Side-chain changes in a minibinder against a transhydrogenase alpha subunit

The target sequence, from the NAD/NADP transhydrogenase alpha subunit of Sorangium cellulosum, is: MPEMRFVIEWPSGEQQVCYSPSLVVKEHLDVGESYDLDDFVSRCRTALDIASERVFKKYGFPCSLARAEAARIASAAARFHGRSGAKVRVLRFVE

The starting binder, of 89 residues, is: SREREIRIRVAALKSEILSLGLSEEGAKELEKIANIFFRALKDQPNMAFHMFDDMIESLRKNKGLISEEQVRKIRRSMRRFRRQYEALQ

This is the structural model for those sequences.
């Protein structure tokens, strides 16, 4: 119910399966939409920070998965830094 | 029923990890961790398994209430529980 995955396509065409411990990602990303690289990373960080906060409020222990996933996404995105017009496409949500 | 089978496995896991010769404080903290895990397992099973491991490492590293050997035993018990849980999926 509250956890999900989302599948994206990097500017290279490489796909990545991302994880969220909360459905809040659906409030920040739209399936089929393409986002500028920095915008995508920012949206993911915001959503995963909210997800981490929800887990902490519910269970009293912070979710390292959300923070690790935000870091993993940012690290993967760094490969495309400086590439003009780089876009990330959201392919689907998996619940 | 699947829910009943899960409850049986949960009770067995709790018994196994609480019988590791823990200090009184270590046992109290481990029981809190187990309760958090079982609440999370109902709604967010993938997160629950990961969070359990993080909580166990915190108990060893940050509080010093369980040993590396006890962590290995707890992890072994949890791997078995996870297999049983997934088989009931």
């Amino acid at each position: 119910m509250p956890e999900m995955r989302f599948v994206i396509e990097w500017p290279s065409g490489e796909q990545q399966v991302c994880y969220s411990p909360s459905l809040v990602v659906k409030e920040h990303l739209d399936v089929g939409e393409s986002y500028d690289l920095d915008d995508f990373v920012s949206r993911c960080r915001t959503a995963l920070d909210i997800a981490s906060e929800r887990v902490f409020k519910k269970y009293g222990f912070p979710c390292s998965l959300a923070r690790a996933e935000a870091a993993r996404i940012a690290s993967a995105a760094a490969r495309f830094h400086g590439r003009s017009g780089a876009k990330v496409r959201v392919l689907r949500f998996v619940e | 029923s699947r829910e009943r089978e899960i409850r049986i496995r949960v009770a067995a896991l709790k018994s196994e990890i609480l019988s590791l010769g823990l200090s009184e404080e270590g046992a109290k903290e481990l029981e809190k961790i187990a309760n958090i895990f079982f609440r999370a397992l109902k709604d967010q099973p993938n997160m629950a398994f990961h969070m359990f491991d993080d909580m166990i490492e915190s108990l060893r590293k940050n509080k010093g209430l369980i040993s590396e050997e006890q962590v290995r035993k707890i992890r072994r018990s949890m791997r078995r529980f996870r297999r049983q849980y997934e088989a009931l999926q």

The site on the target comprises helical residues Val55, Lys58, Tyr59, Ser64 and Leu65, strand residues Arg5 and Tyr19, and loop residues Met1, Pro2, Glu3, Pro21, Phe61, Pro62 and Cys63. The binder meets it with helices 2 and 3 and the loop between them. All structures and outcomes here are model predictions, plausible but untested by experiment. Each variant is built on the working design, the best so far, and compared with it.

The first change, N46Y, lies in helix 3, where the binder's Asn46 packs against and hydrogen-bonds to target Glu3. Calculations indicate that it favors complex formation. Tyr46 keeps the backbone hydrogen bond to Glu3 and packs against target Tyr19 and Leu65, while binder Met47 also reaches Leu65. The ring probably buries enough nonpolar surface to outweigh the lost side-chain hydrogen bond. This variant becomes the working design.

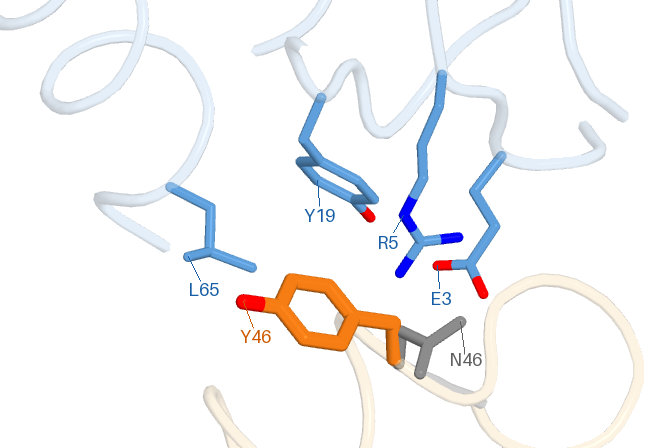
N46Y beside target Glu3, Arg5, Tyr19 and Leu65, with the old side chain gray, the new one orange and target residues blue. Only one of the repeated predictions is pictured each time, with dashes for its possible hydrogen bonds; the text goes by what most predictions agree on, which may be fewer bonds.

Q44L+Y46R+D54V replaces that tyrosine, along with loop residue Gln44, which hydrogen-bonds to target Met1, Pro21 and Tyr59, and helix 3 residue Asp54, which rests on target Phe61. Against the working design, it loses heavily on predicted affinity. Leu44 packs without hydrogen bonding, Val54 has no stable contact, and Arg46 gives up Leu65 and sits near target Arg5. Binder Met47 also loses Val55 and Tyr59. Repulsion between the arginines may contribute, but no change is isolated.

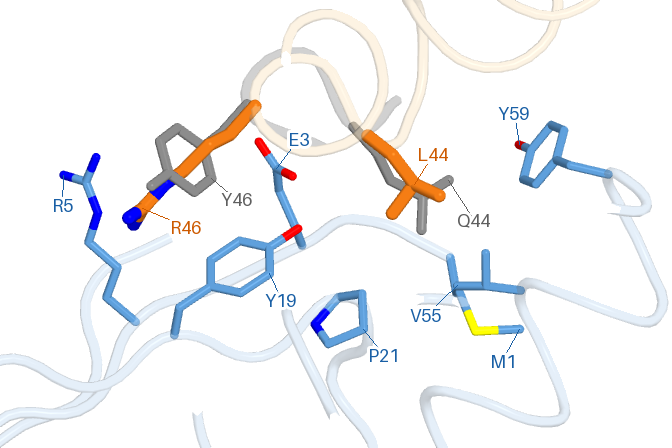
Q44L+Y46R near target Glu3, Arg5, Tyr19, Pro21 and Tyr59.

M47H alters the helix 3 methionine that packs among target Pro21, Val55, Tyr59, Cys63 and Leu65. This change is predicted to weaken binding greatly. His47 retains the backbone hydrogen bond to Glu3 but packs only against Val55 and Cys63. A polar, rigid ring seems a poor substitute for a flexible chain in this largely hydrophobic pocket.

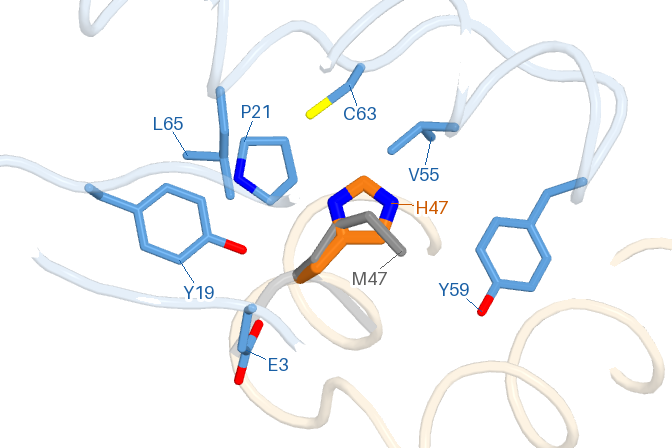
M47H among target Pro21, Val55, Tyr59, Cys63 and Leu65.

R39K+Q44D+Y46N restores Asn46, makes Gln44 acidic and replaces Arg39 of helix 2, which hydrogen-bonds to the backbone of target Lys58 and packs against Tyr59. Calculations indicate that the combination strongly disfavors complex formation. Lys39 preserves the arginine's contacts, but Asn46 only grazes Tyr19 and Leu65, and Asp44, although bonded to Tyr19, places its negative charge beside target Glu3. Binder Met47 loses its hold on Glu3 and Pro21. Lost aromatic packing and charge repulsion are both plausible causes.

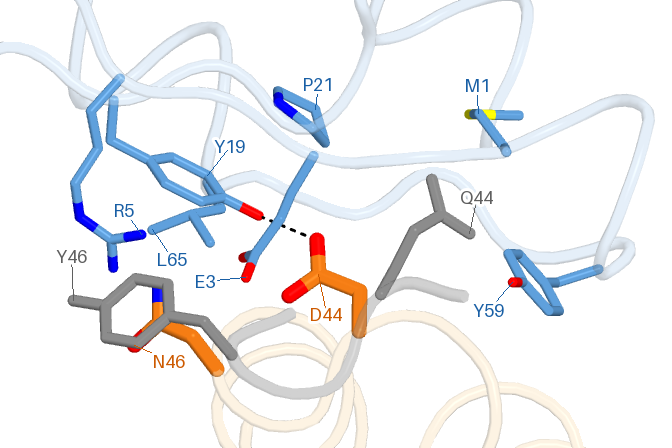
Q44D+Y46N near target Glu3, Tyr19, Pro21 and Leu65.

R39I+M47F+D54F puts hydrophobic residues at the binder positions facing target Lys58, the pocket around Val55, and Phe61, respectively. The variant falls far behind the working design in predicted affinity. Ile39 loses the hydrogen bond to Lys58 and scarcely reaches Tyr59. Phe47 gains Phe61 but gives up Pro21 and Leu65, while Phe54 still packs against Phe61. Shape may matter as much as hydrophobicity in the pocket, though the other changes could share the blame.

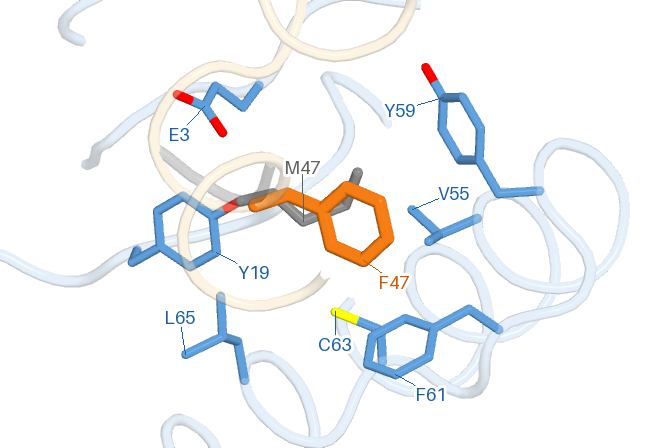
M47F among target Val55, Tyr59, Phe61, Cys63 and Leu65.

L22S+M51L+S58H changes Met51 of helix 3, which packs against target Tyr59, Phe61 and Cys63, and two residues with no stable target contact, Leu22 in a loop and Ser58 in helix 3. Together these changes are predicted to strengthen binding. Leu51 keeps Tyr59 and Phe61, His58 reaches Phe61, and binder Asp54 gains a hydrogen bond to the backbone of target Ser64. Ser22 stays off the interface. Better enclosure of Phe61 is a possible explanation, but credit cannot be divided. All three changes enter the working design.

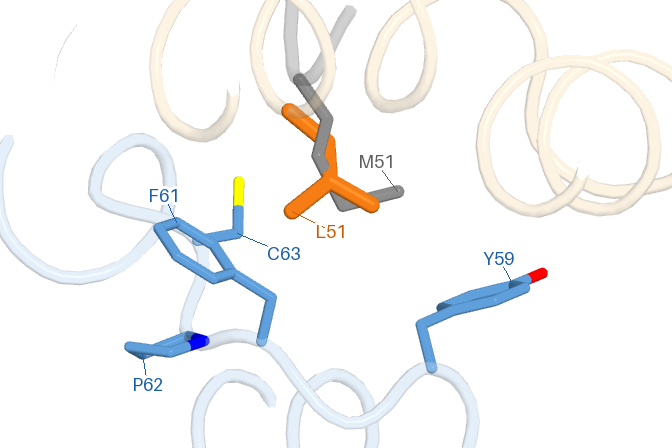
M51L beside target Tyr59, Phe61, Pro62 and Cys63.

Q44A trims the binder's glutamine, which now packs against target Pro2, Glu3 and Tyr59 and hydrogen-bonds to Pro21 and Tyr59. Calculations indicate that the change is roughly neutral toward complex formation, and it is not adopted. Ala44 touches only Glu3. The glutamine's hydrogen bonds perhaps do little more than replace those it would make with water.

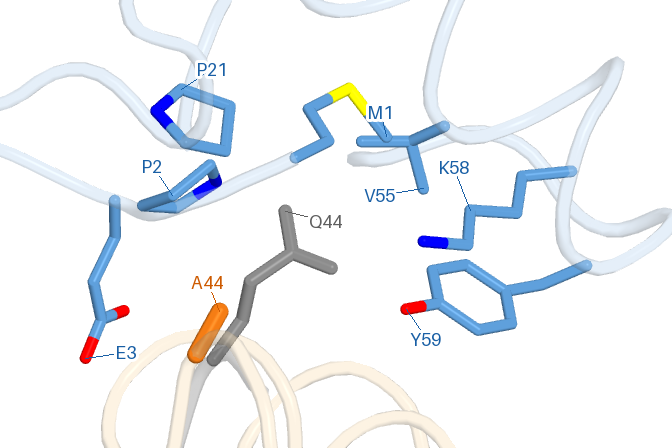
Q44A near target Pro2, Glu3, Pro21 and Tyr59.

D43K+Y46L+L51A reverses the charge of helix 2 residue Asp43, which forms a salt bridge with target Lys58, and shrinks the binder residues covering Tyr19 and Leu65 (Tyr46) and Tyr59 and Phe61 (Leu51). It loses to the working design by a wide margin in predicted affinity. Lys43 merely brushes Pro2 and Glu3, Leu46 no longer reaches Leu65, and Ala51 loses Tyr59. The broken salt bridge and thinner packing could each be responsible.

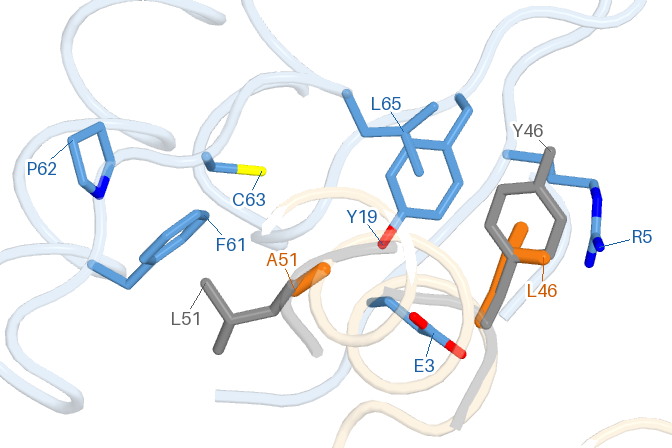
Y46L+L51A near target Tyr19, Phe61, Cys63 and Leu65.

I36T+Q44A+R60H pairs the glutamine truncation with changes at Ile36 of helix 2, which packs against target Tyr59, and Arg60 of helix 3, which has no stable contact. Predicted binding stays about as it is, and the working design stands. Thr36 still meets Tyr59, Ala44 touches only Glu3, and His60 remains off the interface. Binder Met47 loses Val55 without evident cost.

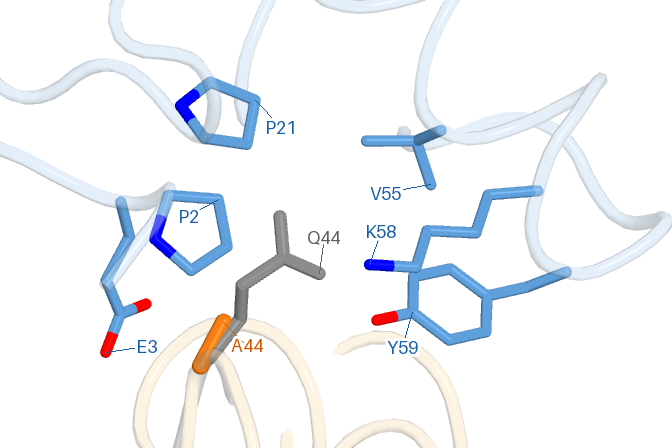
Q44A, as part of this combination, near target Pro2, Glu3, Pro21 and Tyr59.

I36T alone tests the binder's isoleucine against target Tyr59. Calculations show no clear effect on complex formation, and the change is not kept. Threonine maintains the contact, probably because its similarly branched side chain supplies enough packing.

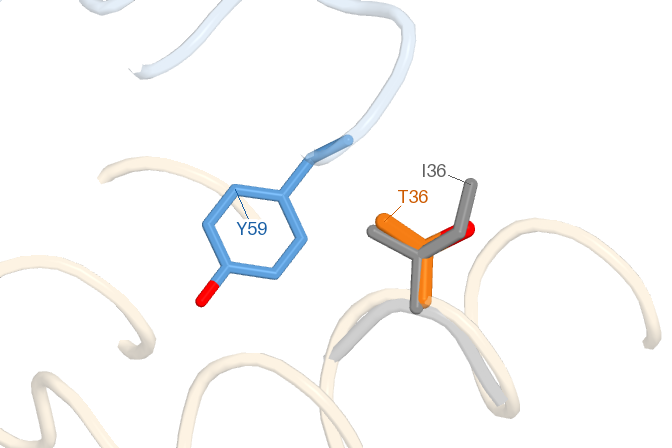
I36T beside target Tyr59.

P45K+Y46D+D54W changes three helix 3 residues: Pro45, which grazes target Glu3; Tyr46, on Tyr19 and Leu65; and Asp54, which packs against Phe61 and hydrogen-bonds to Ser64. The variant is far inferior to the working design in predicted affinity. The model finds no reliable binding arrangement, so contacts cannot explain the result. Replacing the aromatic ring with an acid near Glu3 is one suspect, and tryptophan's bulk is another.

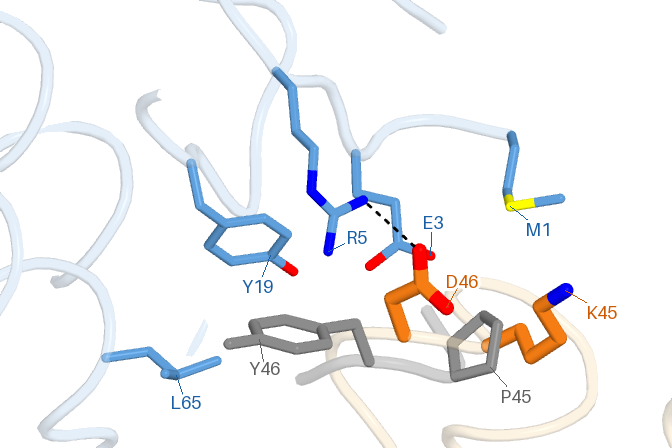
P45K+Y46D near target Glu3, Arg5, Tyr19 and Leu65.

G26A adds a methyl group in helix 2, at a glycine with no stable target contact. It leaves predicted binding essentially unchanged and is not carried forward. Ala26 is also clear of the target. Binder Asp54 loses its packing on Phe61, apparently without penalty.

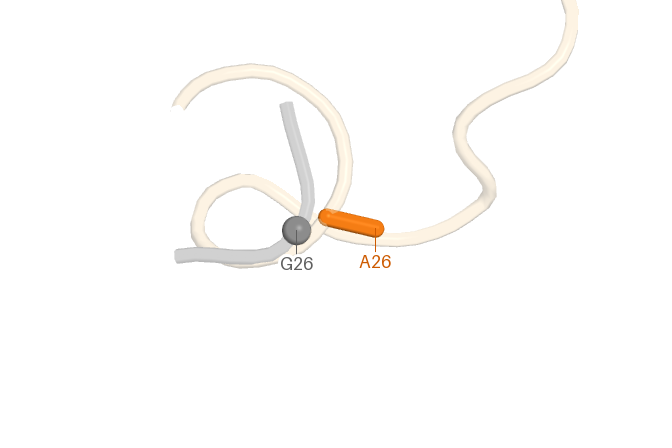
G26A, with no target residue close enough to be drawn.

Q44A+R60H+K63L again removes the glutamine's hydrogen bonds to target Pro21 and Tyr59, and alters Arg60 and Lys63, both noncontacting residues of helix 3. Calculations rate it about neutral toward complex formation, so the working design remains. Ala44 touches Glu3, and neither His60 nor Leu63 engages the target. Binder Asp43 gains a hydrogen bond to Tyr59 and Met47 loses Cys63, shifts that may be minor or may offset each other.

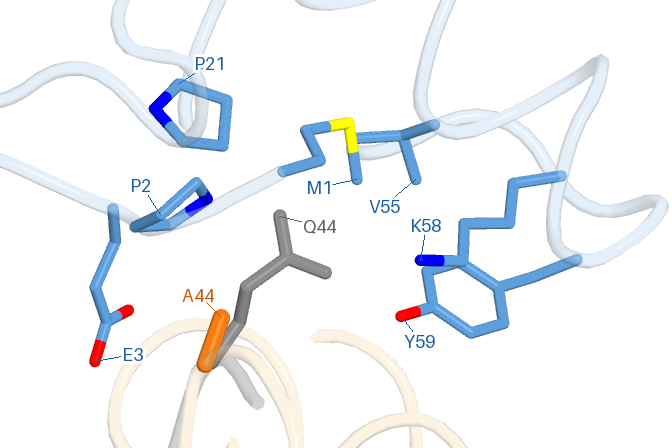
Q44A near target Met1, Pro2, Glu3, Pro21 and Tyr59.

R60H by itself replaces the binder's noncontacting arginine. It roughly ties with the working design on predicted affinity and is set aside. His60 makes no stable contact either, which likely explains the tolerance.

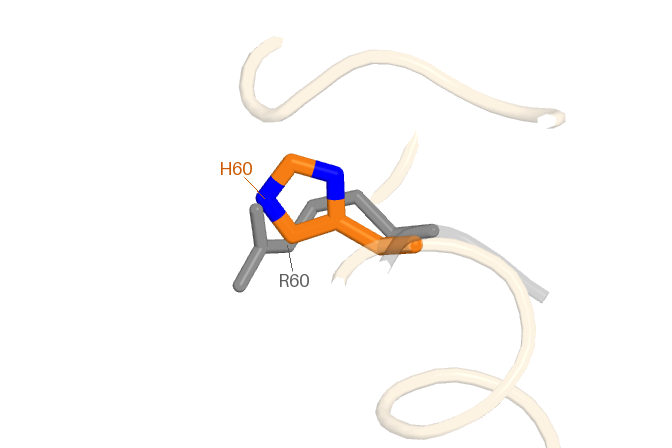
R60H, with no target residue within drawing range.

A40G+D43E+P45G changes Ala40 of helix 2, which packs against target Tyr59, together with Asp43, the partner of target Lys58, and Pro45, beside Glu3. These changes are predicted to weaken binding severely. No dependable complex emerges, so new contacts cannot be assigned. Glutamate preserves the charge, but its extra length may fit poorly, and the glycines may loosen the helices around the binding loop.

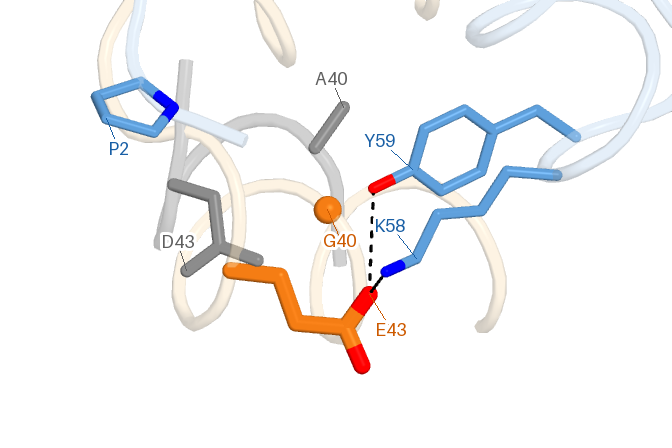
A40G+D43E near target Pro2, Lys58 and Tyr59.

S19G+E24P+Q44A changes Ser19 of helix 1 and Glu24 of helix 2, neither in stable contact with the target, along with the glutamine bonded to Pro21 and Tyr59. Calculations indicate little effect on complex formation, and the variant is not adopted. Gly19 and Pro24 stay off the interface and Ala44 touches only Glu3, again suggesting that the glutamine is dispensable.

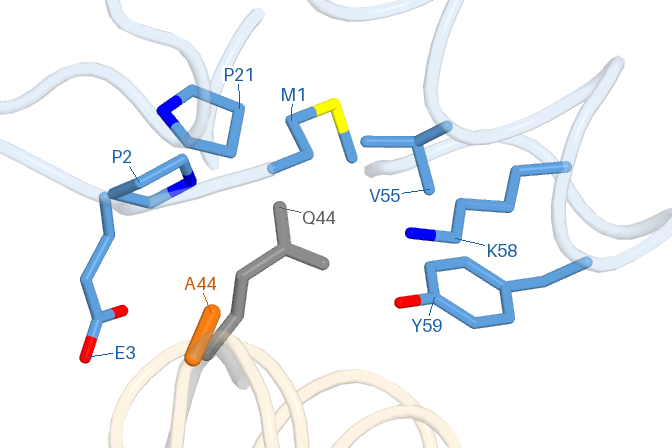
Q44A near target Pro2, Glu3, Pro21, Lys58 and Tyr59.

The best design overall carries L22S+N46Y+M51L+S58H. Its interface is modelled with confidence, and it is predicted to bind far better than the starting binder. Its sequence is: SREREIRIRVAALKSEILSLGSSEEGAKELEKIANIFFRALKDQPYMAFHLFDDMIEHLRKNKGLISEEQVRKIRRSMRRFRRQYEALQ

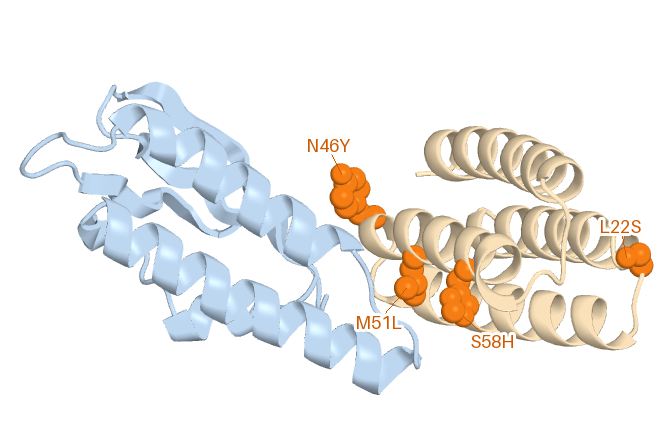
The final complex, with the target pale blue, the binder pale orange and side chains that differ from the start as orange spheres.

For this target, the predictions favor an interface centered on binder helix 3. The clearest preferences are tyrosine at 46, covering target Tyr19 and Leu65, and a flexible, hydrophobic methionine at 47, filling the pocket of Pro21, Val55, Tyr59 and Cys63. Leu51 and His58 around target Phe61 are favored as part of a group of changes. Combined changes also give tentative support to keeping Asp54 by target Ser64, Arg39 and Asp43 by Lys58, and Ala40 and Pro45 flanking the loop. Position 36 tolerates threonine, 44 tolerates alanine, and the noncontacting positions 19, 24, 26, 60 and 63 accept the substitutions tried. The predictions argue against histidine at 47 and, less directly, against phenylalanine there, acids beside target Glu3, a positive charge beside Arg5, charge reversal at 43, and smaller side chains at 46 and 51.